The starting design was a helical minibinder of 94 residues that laid its third and fourth helices against an RNA-binding protein from Chitinibacteraceae. Every structure and every effect on binding described here was computed, and none was measured.

The target sequence, possibly one domain of the protein: MQMMLGNLPPDTTIDDVRELLESLGVPGVSEITVSAGLGERANALVKLDEAVSSAAVSAICGQLNGHHWKGHDITASHTNLGWG

The starting binder: SPAEKKEKLKLLKEAKGIMEEVVEIAEEGEGSEEAKKEIAKKIKEIKKLAKKIVESEETFKQLEAVLEDAKGASPKMADELLSFPYKMLKKAVN

Predicted complex (target, then binder):
Amino acid sequence: MQMMLGNLPPDTTIDDVRELLESLGVPGVSEITVSAGLGERANALVKLDEAVSSAAVSAICGQLNGHHWKGHDITASHTNLGWG
Amino acid sequence: SPAEKKEKLKLLKEAKGIMEEVVEIAEEGEGSEEAKKEIAKKIKEIKKLAKKIVESEETFKQLEAVLEDAKGASPKMADELLSFPYKMLKKAVN
């Protein structure tokens, strides 16, 4: 399962994202990729353990989406695209 | 109010204790049918307490979705899956 975080501060690091996810108790985080330095904002792709159901990912996104963090209202969405 | 917060803190401590029992049962039961039944019972108890703590129906449904995953999880994943509901309950108390 994967989750996309958007509207992150441009200097966001993998460790910053890990700390955010831990503070909210997000389970099963196995990999974090950050696209820092593209334009004014950063994005993060978060891979979650397969034990975390699609319904649970959507619930977690619901709490993350619109969360105010480091001066930004971040976005969060569940992604299922491109698994082929 | 201070009285409502004090009541919710008591409920939160009770819920945390039950979550710890779930992890212990998962570790000791090693996936047995008896352990799964007891875990499901404990998850139902956590949901009842959560309903009293969380005022937002949306947040409660979100907690429920993650709690359902904990019913069938390995001991390691049960602990991680219960972390999200716990953090959300803690936030709702404050």

The binder's third helix ran along a target helix, from Ala55 to Gln63, and reached the target's Ser53 just before it. The fourth helix covered the target's stretch from Leu24 to Gly28, mostly loop, and also met its Asp49, Ala51, Ile60 and Gln63. Each new design was made from the best one so far, the parent sequence, and compared with it.

The first design carried two swaps in the fourth helix, Asp79→Arg and Lys91→Arg. Asp79 had no lasting contact with the target, and Lys91 only grazed the target's Gln63. The modelled interface improved, and both swaps entered the parent sequence. Arg91 now hydrogen-bonded to Gln63, the binder's Phe84 picked up the target's Val26, and Arg79 found no regular partner. Arginine's long reach and hydrogen-bond donors make position 91 the likelier contributor, but the swaps were never separated.

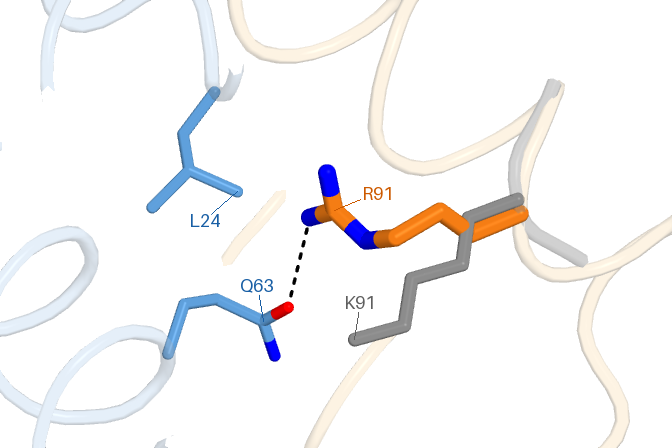
Lys91→Arg beside the target's Leu24 and Gln63, with the old side chain in gray, the new one in orange and target residues in blue. In every panel, a dashed line is a polar contact in that particular model; the text follows the consensus of the predictions, so the two can differ.

Next came Leu81→Tyr, at a fourth-helix residue that rested on the target's Pro27. This was computed to be strongly unfavorable. The tyrosine kept Pro27 and reached the target's Ala51 and Val52, but the binder's Met77 lost its hold on the target's Gly28, Asp49 and Ala51. The ring probably won its new contacts by crowding out its neighbor.

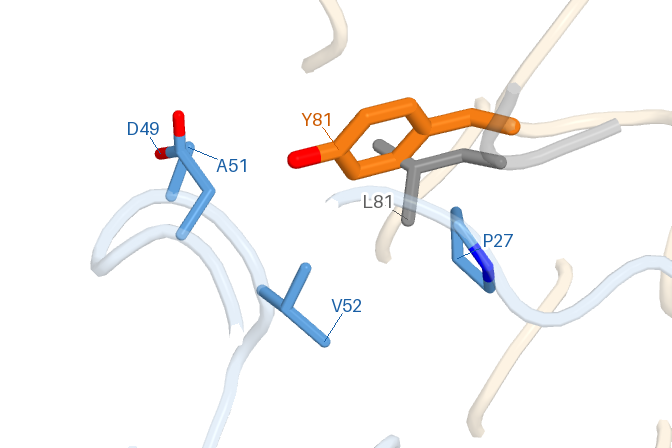
Leu81→Tyr with the target's Pro27, Asp49, Ala51 and Val52.

One position earlier, the swap was Glu80→Tyr. The glutamate had lain against the target's Pro27 and hydrogen-bonded to the backbone of Gly28 next to it. The modelled interface deteriorated sharply, and the binder could no longer be placed with confidence. That left no new contacts to interpret, though a bulky, rigid ring may fit poorly against this loop.

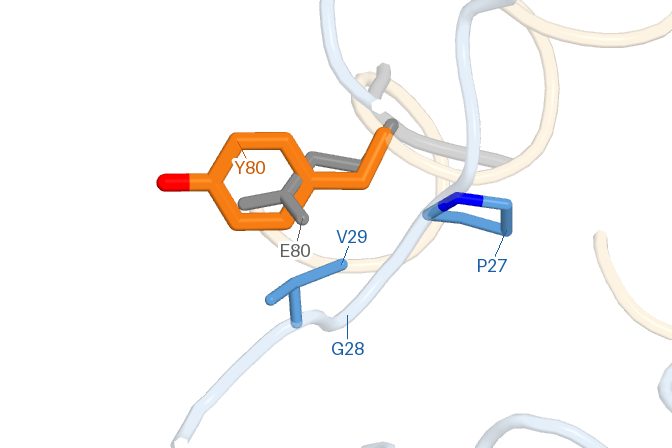
Glu80→Tyr, laid onto the parent's pose, with the target's Pro27, Gly28 and Val29.

On the third helix, Val66→Phe replaced a residue that sat against the target's Ala56. The swap was computed to be unfavorable by a wide margin, and no dependable binding arrangement emerged. Alanine lets helices approach closely, so there may have been too little room for a phenyl ring.

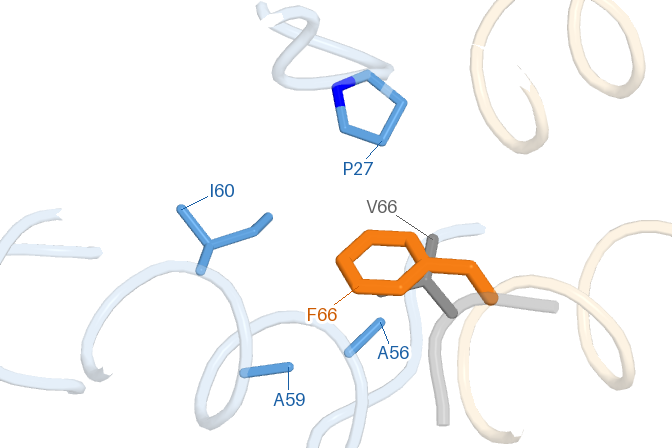
Val66→Phe among the target's Pro27, Ala56, Ala59 and Ile60.

Another design paired Lys87→Gln with Arg91→Ile in the fourth helix. In the parent sequence, Lys87 touched the target's Leu24 and hydrogen-bonded to the backbone of its Ser23, while Arg91 bonded to the target's Gln63. A large deterioration of the modelled interface followed, with the binder's position left uncertain. Removing long, positively charged donors plausibly cost those bonds, although neither swap can be blamed alone.

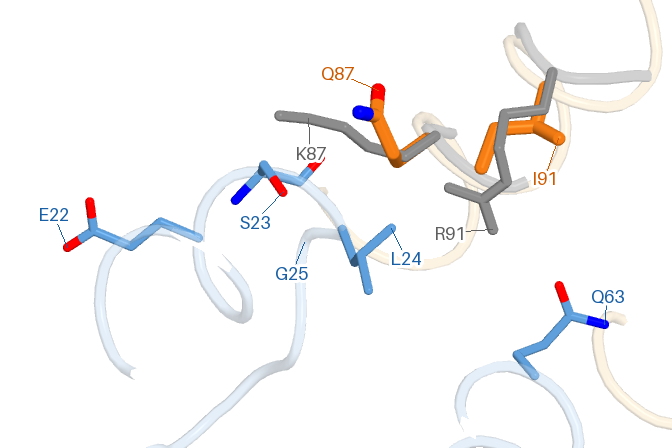
Lys87→Gln and Arg91→Ile, laid onto the parent's pose, with the target's Glu22 to Gly25 and Gln63.

Val66→Ile added one carbon to the third-helix valine facing the target's Ala56. The modelled interface deteriorated, and valine stayed. Isoleucine reached the target's Ala59 as well as Ala56, the binder's Phe84 gained the target's Leu24, and the binder's Lys87 settled against the target's Ser23 and Gly25. These added contacts do not explain the loss. Taken with the phenylalanine result, however, it suggests that extra bulk at position 66 carried a cost that grew with size.

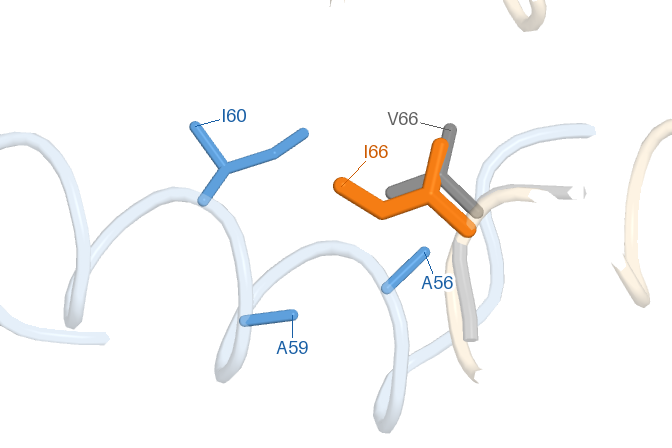
Val66→Ile with the target's Ala56, Ala59 and Ile60.

Glu80→Gln took the charge off the side chain that met the target's Pro27 and the backbone of Gly28. The swap was computed to be about neutral and was not kept. Glutamine reproduced both the packing and the hydrogen bond, which implies that the negative charge mattered little here.

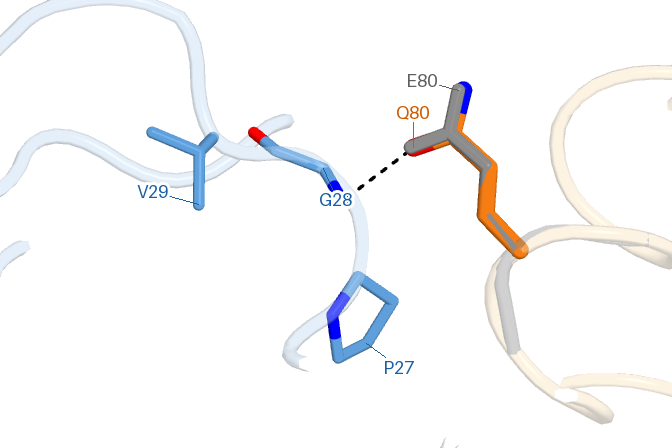
Glu80→Gln beside the target's Pro27, Gly28 and Val29.

A turn farther along the fourth helix, Ser83→Asn changed a residue that just brushed the target's Gly25. It was computed to be favorable, and Asn83 joined the parent sequence. The asparagine made the same glancing contact as the serine, so the contacts leave this gain unexplained.

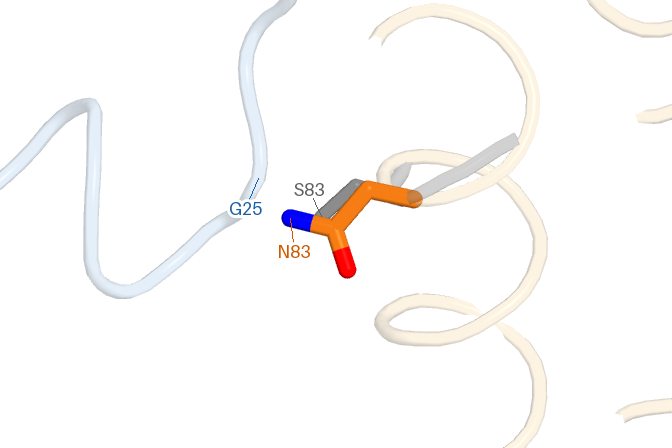
Ser83→Asn near the target's Gly25.

The following design tried Met88→Phe, where the fourth-helix methionine leaned on the target's Gln63. Here the modelled interface deteriorated. Phenylalanine still lay against Gln63, but the hydrogen bond from the binder's Arg91 to that residue disappeared. A flexible methionine may share the space around Gln63 more easily than a stiff ring.

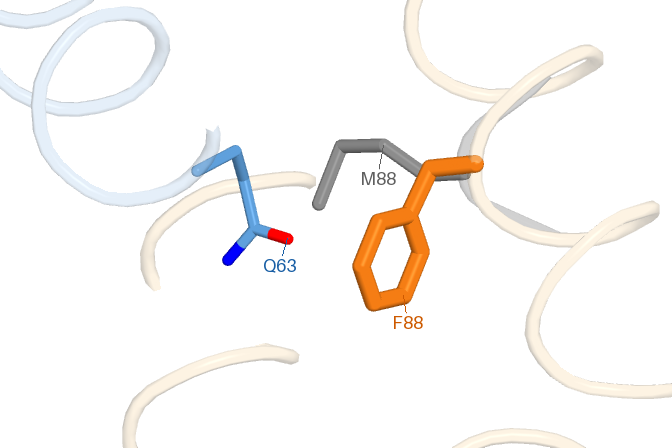
Met88→Phe against the target's Gln63.

Glu80→Lys and Val93→Ile were then made together. Glu80 still engaged the target's Pro27 and Gly28, while Val93, near the end of the fourth helix, had no consistent target contact. The modelled interface was essentially unchanged, and neither swap was carried forward. Lys80 stayed on Pro27 without the hydrogen bond to Gly28, and Ile93 remained uninvolved. Unless the swaps offset each other, position 80 seemed to accept a long, flexible side chain of any charge, a description that excludes tyrosine.

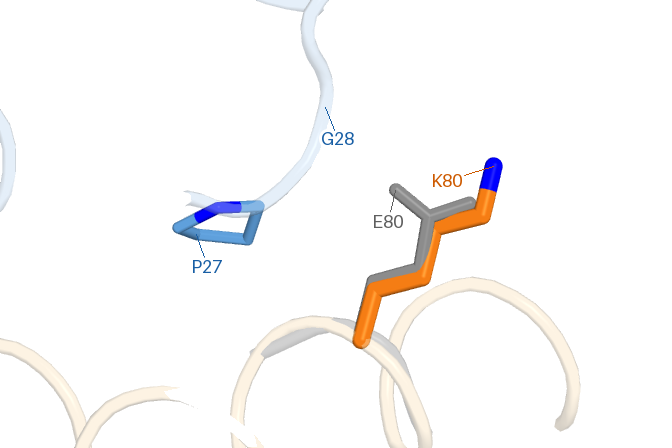
Glu80→Lys with the target's Pro27 and Gly28.

Phe84→Ile altered the middle of the fourth helix, where the ring spanned Gly25, Val26 and Pro27 of the target's loop and Ile60 and Gln63 of its helix. The swap was computed to be highly unfavorable, and the model gave no trustworthy placement of the binder. Isoleucine is also hydrophobic, but it is shorter and branches near the backbone, so it probably could not bridge the loop and the helix.

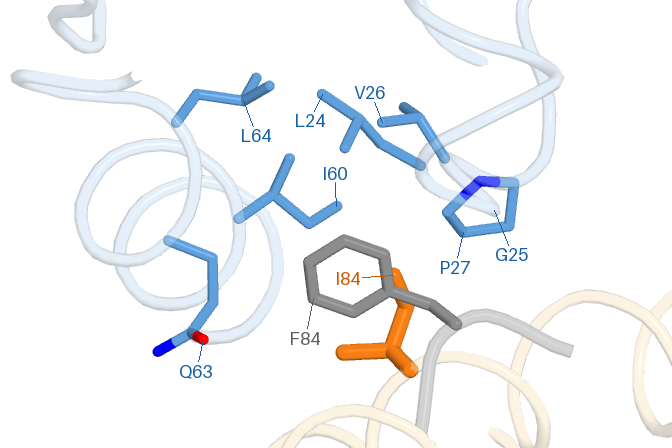
Phe84→Ile amid the target's Leu24 to Pro27, Ile60, Gln63 and Leu64.

In the binder's third helix, Gln62→Arg replaced a residue that touched the target's Ala59 and hydrogen-bonded to its Gln63. The modelled interface deteriorated greatly. Arginine kept both interactions and added the target's Gly62, but the binder shifted, so that its Phe84 left the target's Val26 and its Arg91 lost the bond to Gln63. Accommodating the longer side chain apparently disturbed the contacts of the neighboring helix.

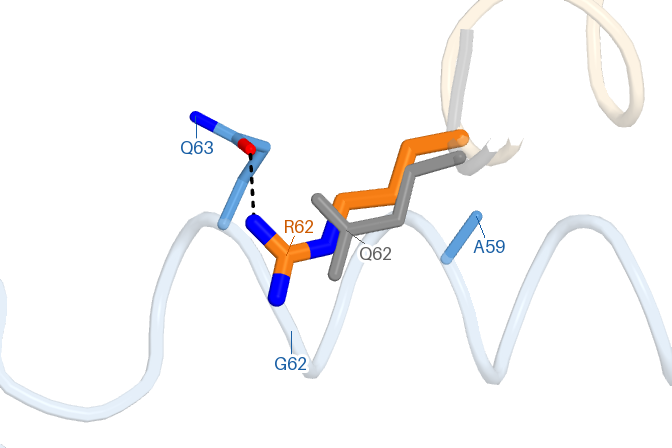
The binder's Gln62→Arg with the target's Ala59, Gly62 and Gln63.

Gln62→Leu put a nonpolar side chain in place of that same glutamine, the partner of the target's Ala59 and Gln63. The computed effect was very unfavorable. Leucine touched both residues but could not form the hydrogen bond, and again the binder's Phe84 and Arg91 lost their respective links to Val26 and Gln63. Since arginine had kept a hydrogen bond and also fared badly, the position probably depended on glutamine's size as well as its polarity.

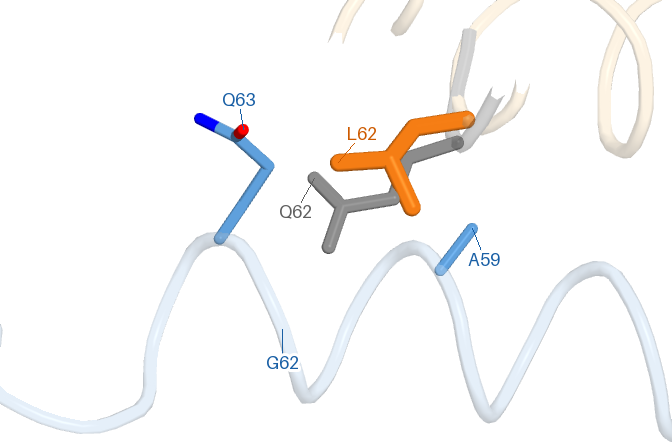
The binder's Gln62→Leu with the target's Ala59, Gly62 and Gln63.

A related design combined Gln62→Leu with Glu55→Asp. The binder's Glu55 lay in a loop without a stable target contact, while its Gln62 met the target's Ala59 and Gln63. The modelled interface deteriorated severely. Asp55 did not engage the target, Leu62 touched only Ala59, and the same Phe84 and Arg91 interactions vanished. The leucine had produced a large loss alone, and the loop swap did not rescue it.

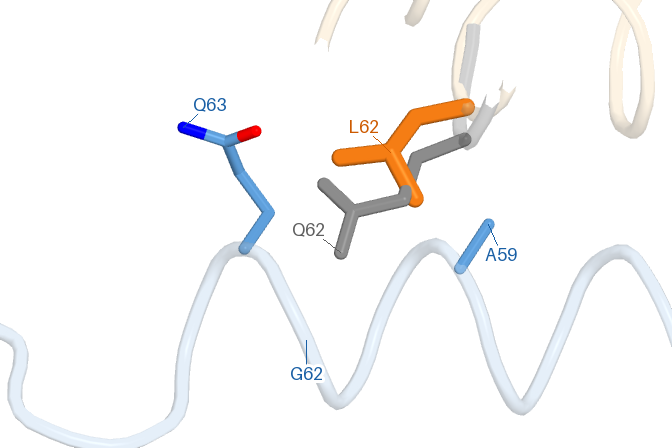
Gln62→Leu in the design that also carried Glu55→Asp, with the target's Ala59, Gly62 and Gln63.

Ala65→Ile enlarged a third-helix residue that touched only the target's Ala55. With this swap the modelled interface improved, and Ile65 passed into the parent sequence. It covered the target's Ala55, Ala56 and Ala59. Elsewhere, the binder's Thr59 now touched and hydrogen-bonded to the target's Gln63, and Phe84 traded the target's Val26 for Leu64. The alanines probably offered a shallow hydrophobic surface with room for more side chain at position 65, although isoleucine had been unfavorable next door at 66.

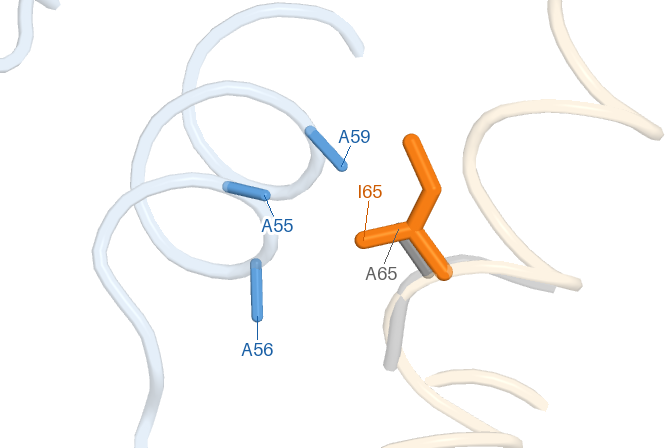
Ala65→Ile over the target's Ala55, Ala56 and Ala59.

Over in the first helix, Lys5→Arg changed a residue with no persistent target contact. It was computed to make little difference, and lysine was retained. The arginine also stayed clear of the target, so a swap that preserved the charge presumably had little to act on.

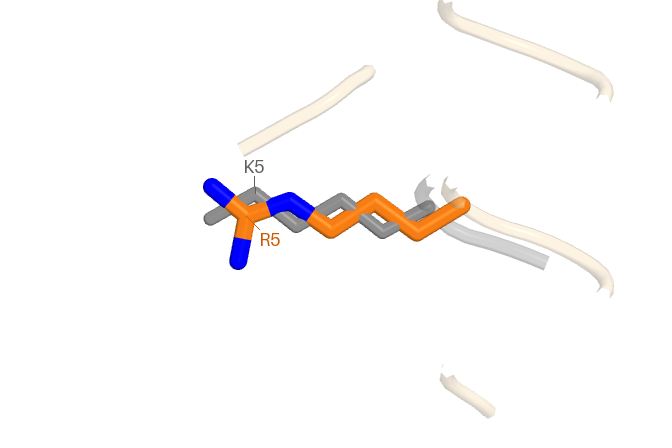
Lys5→Arg, with no target residue near enough to be drawn.

Phe84→Ala removed the fourth-helix ring that now lay against the target's Gly25, Pro27, Ile60, Gln63 and Leu64, at a position whose backbone also hydrogen-bonded to that of Gly25. The modelled interface deteriorated steeply, and no reliable docked position was found. Alanine can in principle make the same backbone bond, so this result, like the one for isoleucine, points to the ring's packing as an anchor.

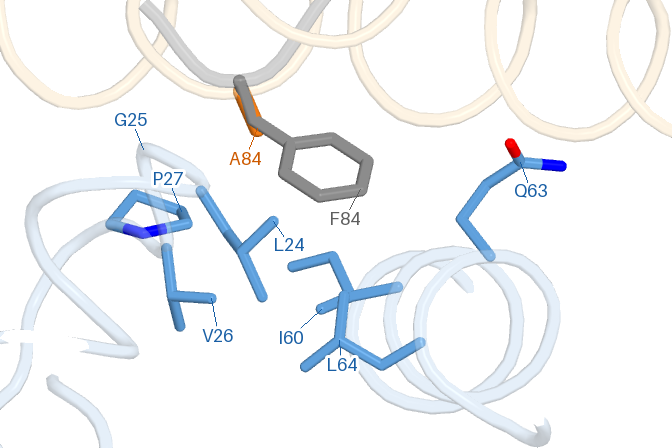
Phe84→Ala, laid onto the parent's pose, with the target's Leu24 to Pro27, Ile60, Gln63 and Leu64.

The best design overall therefore carried Ala65→Ile, Asp79→Arg, Ser83→Asn and Lys91→Arg. It was computed to be far more favorable than the start, and its interface was predicted with confidence.

Its sequence: SPAEKKEKLKLLKEAKGIMEEVVEIAEEGEGSEEAKKEIAKKIKEIKKLAKKIVESEETFKQLEIVLEDAKGASPKMARELLNFPYKMLKRAVN

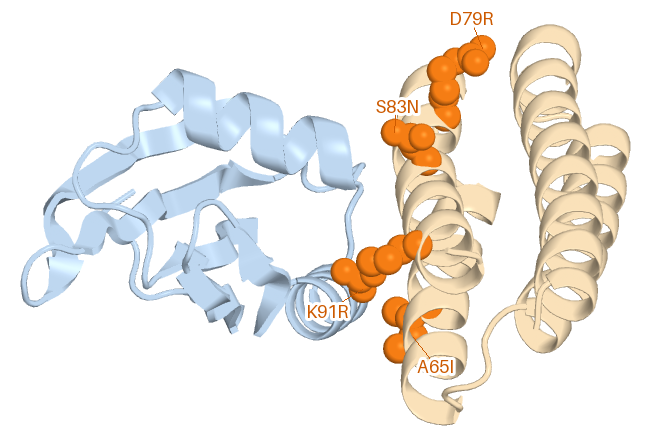
The whole final complex, with the target in pale blue, the binder in pale orange and the side chains that differ from the start as orange spheres.

For a binder to this target, the predictions favored phenylalanine at position 84, bridging the target's Gly25 to Pro27 loop and its helix around Ile60. Against the target's alanine patch they favored isoleucine at 65 beside a compact valine at 66. Around the target's Gln63 they favored hydrogen bonds from the binder's Thr59, Gln62 and Arg91, with a flexible Met88 alongside. Leucine suited position 81, and position 80 tolerated long, flexible polar residues. Asn83 helped for no evident reason, and Arg79 was never tested alone. The binder's Asp69 on the target's Ser53, Met77 on its loops and Lys87 on its Leu24 completed the interface, though no design isolated their worth.

The predictions argued against aromatic rings at binder positions 66, 80, 81 and 88, even modest extra bulk at 66, smaller side chains at 84, arginine or leucine at 62, and giving up the basic residues at 87 and 91 together. They also showed that a larger side chain could add contacts and still leave the modelled interface worse, so each swap had to be judged by what its neighbors kept as well.